Designing an antibody Fv against a GIY-YIG domain-containing protein

The target is a GIY-YIG domain-containing protein from Bacteria candidate phyla: MLPFLQFLCQAYFGIRGNQRMIIADYNFEGPWSLDQIFNDVPGIYVIYTSQKWLDVGETDKLGQRLNGENHERKSQWILNSNRLPISIAFLQVDNIALRLVVESRLRQVLSPVCGEK

The starting Fv, its heavy (H:) and light (L:) chains each numbered sequentially: VH: EVKLVESGGGLVKPGGSLKLSCTASGIELLYYLMSWVRQIPEKRLEWVASINQLGITDYPDSVKGRFTISRDNVRNILYLQMSSLRSEDTALYYCARLYRKNYWGQGTLVTVSS VL: DIVMTQAAFSNPVTLGTSASISCRSTKSLVTTSPGSALYWYLQKPGQSPQLLIYQGNKLNSGVPDRFSSSGSGTDFTLRISRVEAEDVGVYYCAQLMGNSPTFGGGTKLEIK

Co-folded model of the target and the binder:
């Protein structure tokens, strides 16, 4: 609990996101809700509640990854949320090699409960 | 499927108060940014309140300090507490989810009689 | 606040032809970060608004592909090819960028 709250407490939260927030020493933007529509930008996304890291992933096209009509990913996040609010954070990383390194570090540090391990 | 049903509108005198409710089914409000949008009888839509999944709220200057949005996540109800009502607040008030999975209720009419 | 401006009426159109509805914002709605800028809504007579276009040019589920939106920066156009009687209503542009959503004044689609 404390390490998780420490990460989130370093960020200012606006109603729609578009704020900078620190997650595992990276300066993410967020928080957004599950229905946020994203542009296709490359980077790393983190899905979380106040008590859990739900998922970490990388993508070269954020919109295609998160805007899609496939509900399976979002259903898994909801099932594991314990009815706590779910937030999305994003870090734009244009370089694919750097994205993979950052994603790997985040998965190791955060140990998310959903997604590939 | 998803339904948003507003209630609590009515006739109120200037300076009065009114609390609107929006009962949701087919959607769990706790996950989403929810809004109240009002429509003045001659077509204008005006955003008046939002609450995000973390409970953070925002309002335009025209209603800030007078209106309060809140949400009961257990009962799945969105509220708008209105106080110090003015004739300019006369409108049809919609409960809405504005983004991609877009839903609007049918609205509840608030009339502030001068 | 970002002001969205629309003309109150479109040029009247014949069924089966194209219509265009313009919208202008006082601030650029282009963004490189996550977050959508421009939305289009249709309010048919006696109904609540419904979303047509999100994120500038993406069709909402169930919206026919004869609807499209184009534009950049501060100037946007909704096009309706092959206008049908069911397209009658008021079209609103909106920006959902930042913390304060704002709507245009609406443009009524008129059929000859």

All structures and outcomes here are computed predictions, not laboratory measurements.

The first variant, L:N99Y, changes a CDR-L3 asparagine that rests against target I15. In predicted binding it roughly matches the starting Fv, which remains the working design. Tyrosine meets the same isoleucine, so its ring apparently adds little.

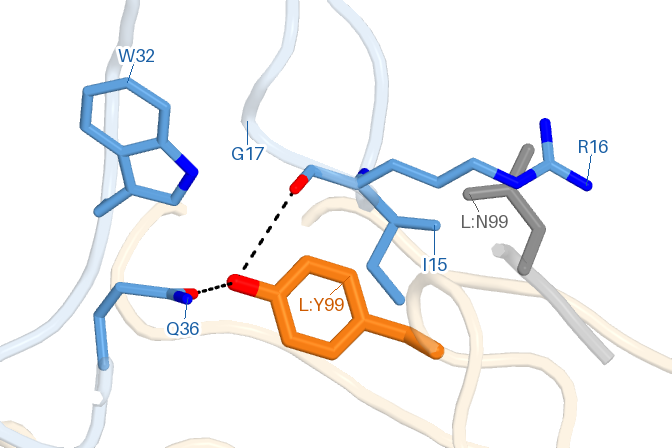
L:N99Y with the old binder laid onto the new pose, showing the old side chain in gray, the new in orange, and target I15, R16, W32 and Q36 in blue. Only one of the repeated predictions is pictured each time, with dashes for its possible hydrogen bonds; the text follows the consensus of the predictions, so the two can differ.

L:S33T adds a methyl group to a CDR-L1 serine that only grazes target E29 and N39. The change is predicted to favor binding and enters the working design. Threonine hydrogen-bonds to target E29, nestles against E29, W32, F38 and F90, and forms a backbone-to-backbone hydrogen bond with N39. Its methyl probably suits the aromatic patch while its hydroxyl serves the acid.

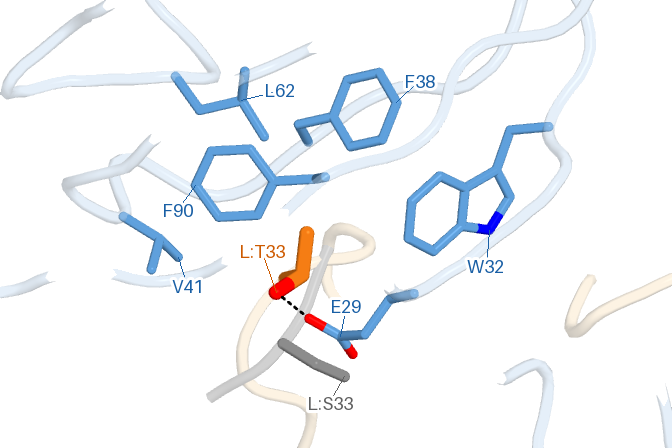
L:S33T among target E29, W32, F38 and F90.

H:L30F replaces a CDR-H1 leucine lying along target R83, L84 and P85. Predicted affinity is greatly reduced, and leucine stays. The variant cannot be placed reliably on the target, so a poor fit for the rigid ring is only a guess.

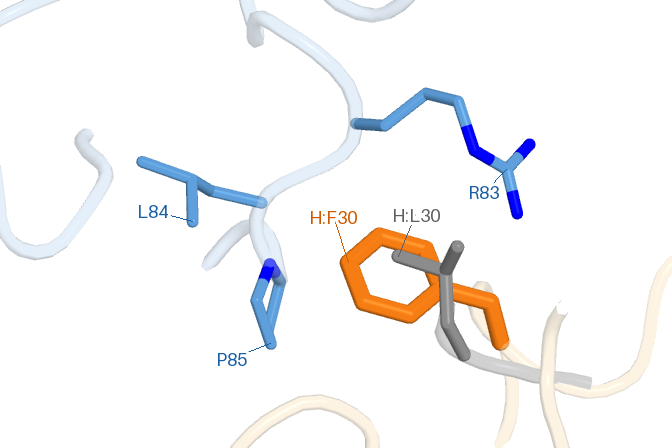
H:L30F laid onto the earlier design's pose, beside target R83, L84 and P85.

L:S36I alters a CDR-L1 serine in faint contact with target N39. Modelled binding comes out about equal, and serine is retained. Isoleucine likewise hardly reaches the target. Elsewhere, H:K101 gains contact with target E69 while L:T33 loses its packing against target E29.

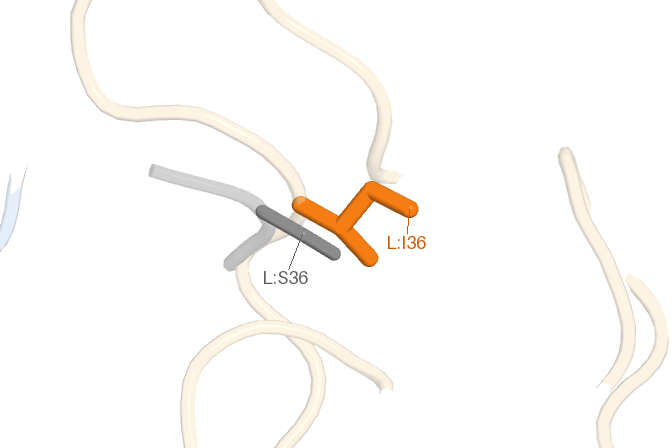
L:S36I, with no target residue close enough to draw.

H:Q53H changes a CDR-H2 glutamine that hydrogen-bonds to target S87 and the W32 backbone and touches S33 and P85. It strengthens the predicted association and joins the working design. Histidine keeps those contacts, adds a hydrogen bond to the target I86 backbone, and presses against W32 and S87. A compact polar ring seems to fill this site more fully. Meanwhile H:K101 gains contact with target E69, and L:T31 loses its backbone hydrogen bond to target N39.

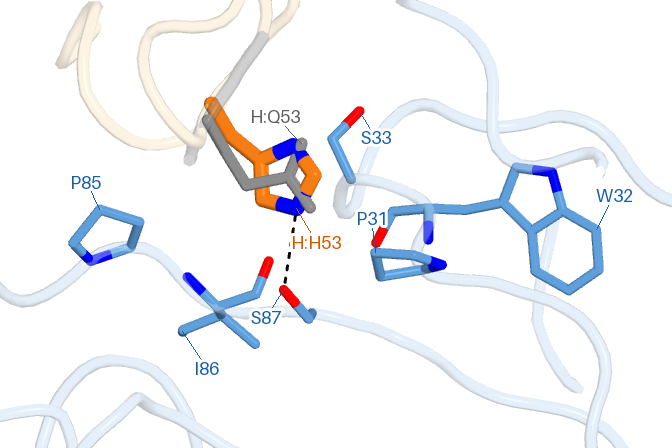
H:Q53H among target W32, S33, P85, I86 and S87.

H:S50A removes the hydroxyl from a CDR-H2 serine that brushes target I15. Adopting it would leave expected binding about the same, so serine remains. Alanine makes no lasting target contact, suggesting that the original touch matters little.

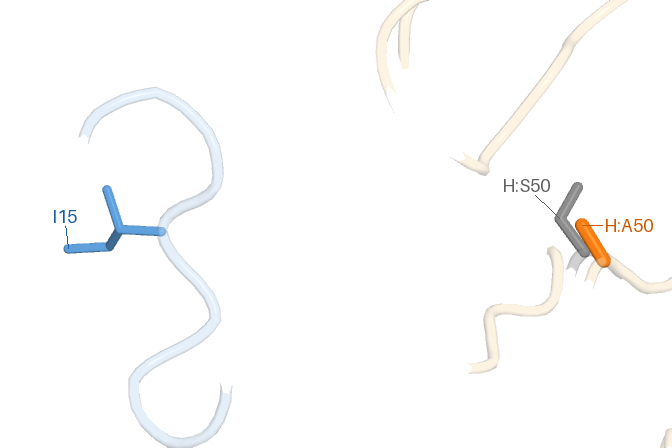
H:S50A near target I15.

H:N52M puts a longer, nonpolar side chain in place of a CDR-H2 asparagine that sits against target I15. The variant is predicted to fall far short of the working design and is dropped. Methionine finds no stable contact, and L:T33 loses its packing with target F38 and F90 and its backbone bond with N39. The disturbance appears to spread across the interface.

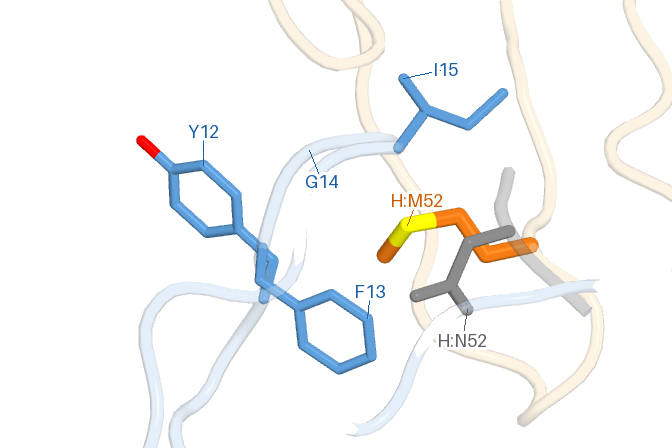
H:N52M near target Y12, F13, G14 and I15.

H:H53F exchanges the histidine that hydrogen-bonds to target S87 and the W32 and I86 backbones for phenylalanine. The change is computed to be strongly unfavorable, and histidine stays. No dependable bound structure emerges, but a phenyl ring cannot make those hydrogen bonds, which plausibly explains the loss.

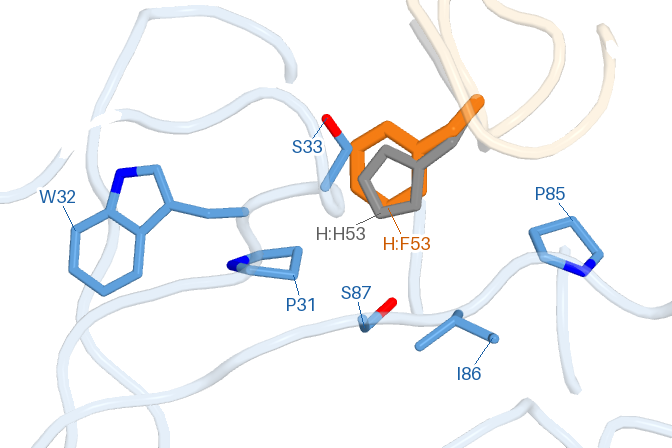
H:H53F among target W32, S33, P85, I86 and S87.

H:L30Y returns to the leucine beside target R83, L84 and P85. Predicted affinity drops sharply, and the change is discarded. Tyrosine keeps that packing and even hydrogen-bonds to the target R83 backbone. However, the H:E28 salt bridge and H:N73 backbone bond to target R83 disappear, as does the L:P34 backbone bond to target N39. Together with phenylalanine, this suggests that an aromatic ring here is too bulky to leave other contacts intact.

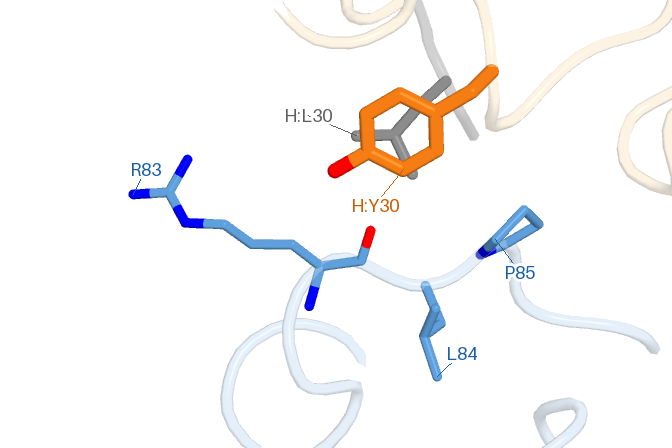
H:L30Y beside target R83, L84 and P85.

H:N52D turns the asparagine against target I15 into an acid of similar shape. Modelled binding comes out far weaker, so asparagine is kept. Aspartate, like methionine, holds no steady target contact. The position may need a side chain that is both small and neutral.

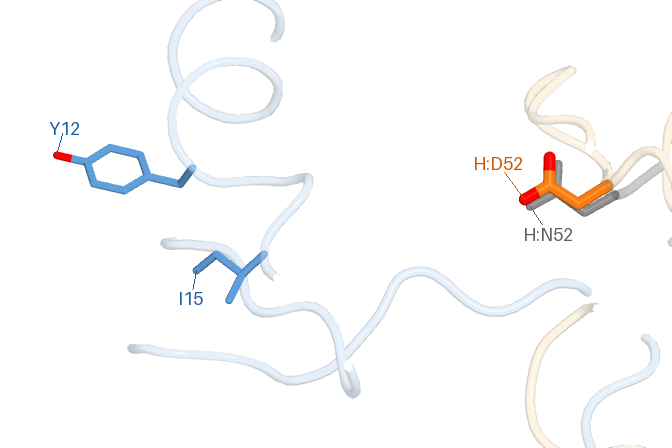
H:N52D near target Y12 and I15.

H:R97S shortens a CDR-H3 arginine that forms salt bridges with target D35 and E69. It scarcely alters the predicted association, and arginine remains. Serine only skims target D35, and H:H53 loses its packing with target P85. The bridges may contribute little overall, perhaps because pairing charges costs them favorable contact with water.

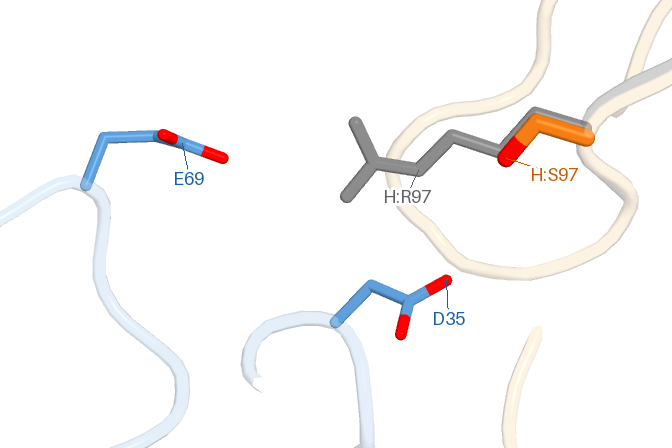
H:R97S near target D35 and E69.

H:I56V trims a CDR-H2 isoleucine that leans on target Y12. Taking it on would bring no appreciable change in expected binding, and it is not carried forward. Valine touches target I15 instead, apparently trading one hydrophobic contact for a comparable one.

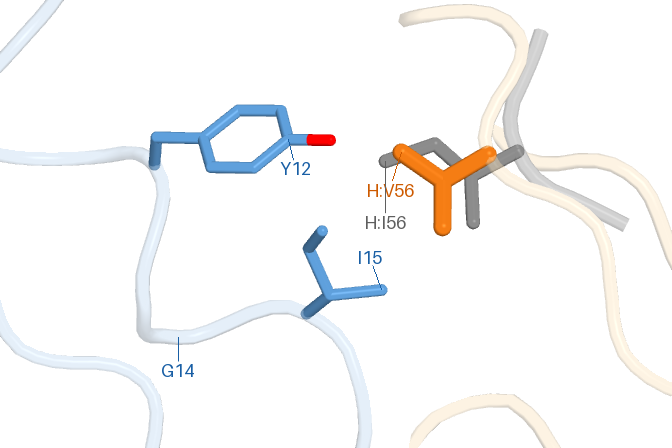
H:I56V near target Y12, G14 and I15.

L:T32V replaces a CDR-L1 threonine whose backbone hydrogen-bonds to target N39. The variant is predicted to stand about level with the working design, which keeps threonine. Valine preserves the bond, as it needs no side-chain hydroxyl. L:T31 regains its backbone bond to target N39, while L:P34 loses contact with target W32.

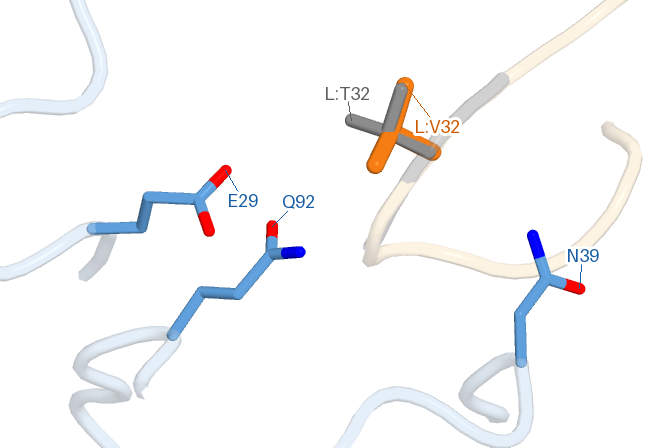
L:T32V near target E29, N39 and Q92.

H:Y31S removes the ring of a CDR-H1 tyrosine that lies against target L34, I78 and I86 and hydrogen-bonds to S81. The change is predicted to be highly unfavorable, and tyrosine stays. The variant's placement is uncertain, but serine is probably too short to cover the hydrophobic patch or reach target S81.

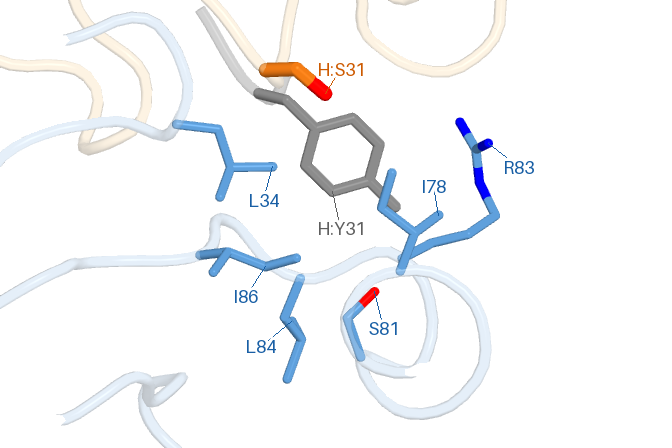
H:Y31S laid onto the earlier design's pose, among target L34, I78, S81 and I86.

L:P34L changes a CDR-L1 proline that touches target W32 and hydrogen-bonds through its backbone to N39. Predicted affinity improves, and leucine enters the working design. It spreads across target W32, Q36 and F38, although the N39 bond is lost, along with the backbone bond between L:G35 and target I37. The broader packing likely outweighs these losses.

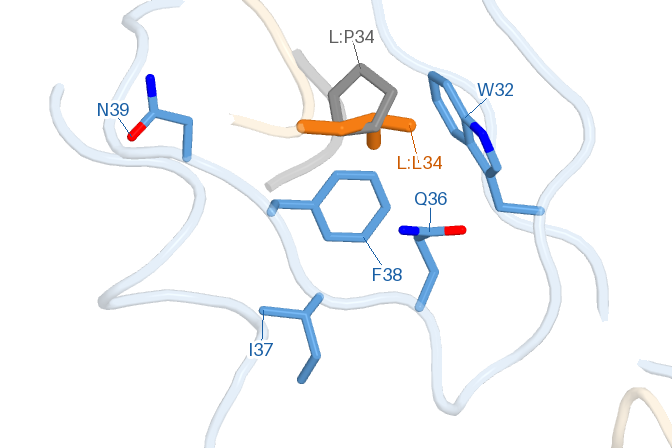
L:P34L among target W32, Q36, I37, F38 and N39.

The best design combines L:S33T, H:Q53H and L:P34L. It has a confidently modelled interface and is predicted to bind far better than the starting Fv.

Its sequence is: VH: EVKLVESGGGLVKPGGSLKLSCTASGIELLYYLMSWVRQIPEKRLEWVASINHLGITDYPDSVKGRFTISRDNVRNILYLQMSSLRSEDTALYYCARLYRKNYWGQGTLVTVSS VL: DIVMTQAAFSNPVTLGTSASISCRSTKSLVTTTLGSALYWYLQKPGQSPQLLIYQGNKLNSGVPDRFSSSGSGTDFTLRISRVEAEDVGVYYCAQLMGNSPTFGGGTKLEIK

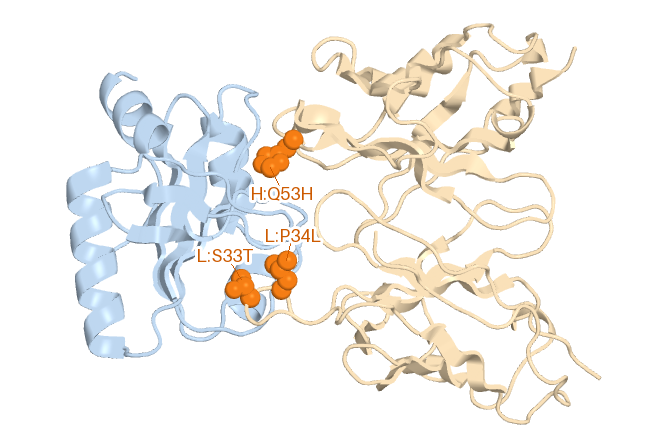
The whole final complex, with the target pale blue, the binder pale orange, and the side chains from L:S33T, H:Q53H and L:P34L as orange spheres.

Against this target, the predictions favor covering the aromatic patch around target W32 and F38 from CDR-L1. L:T33 offers a small branched side chain that also hydrogen-bonds to target E29, and L:L34 supplies a larger aliphatic one. On the heavy chain, they favor the polar ring of H:H53 for target S87 and the nearby backbone, and the hydroxyl-tipped ring of H:Y31 for target L34, I78, I86 and S81. They also favor keeping aliphatic H:L30 along target R83 to P85 and small, neutral H:N52 beside target I15.

The predictions argue against aromatic replacements for H:L30, a short side chain in place of H:Y31, a long or acidic one in place of H:N52, and a nonpolar ring in place of H:H53. The changes tried at lightly touching positions, and even removal of the H:R97 salt bridges, make little predicted difference.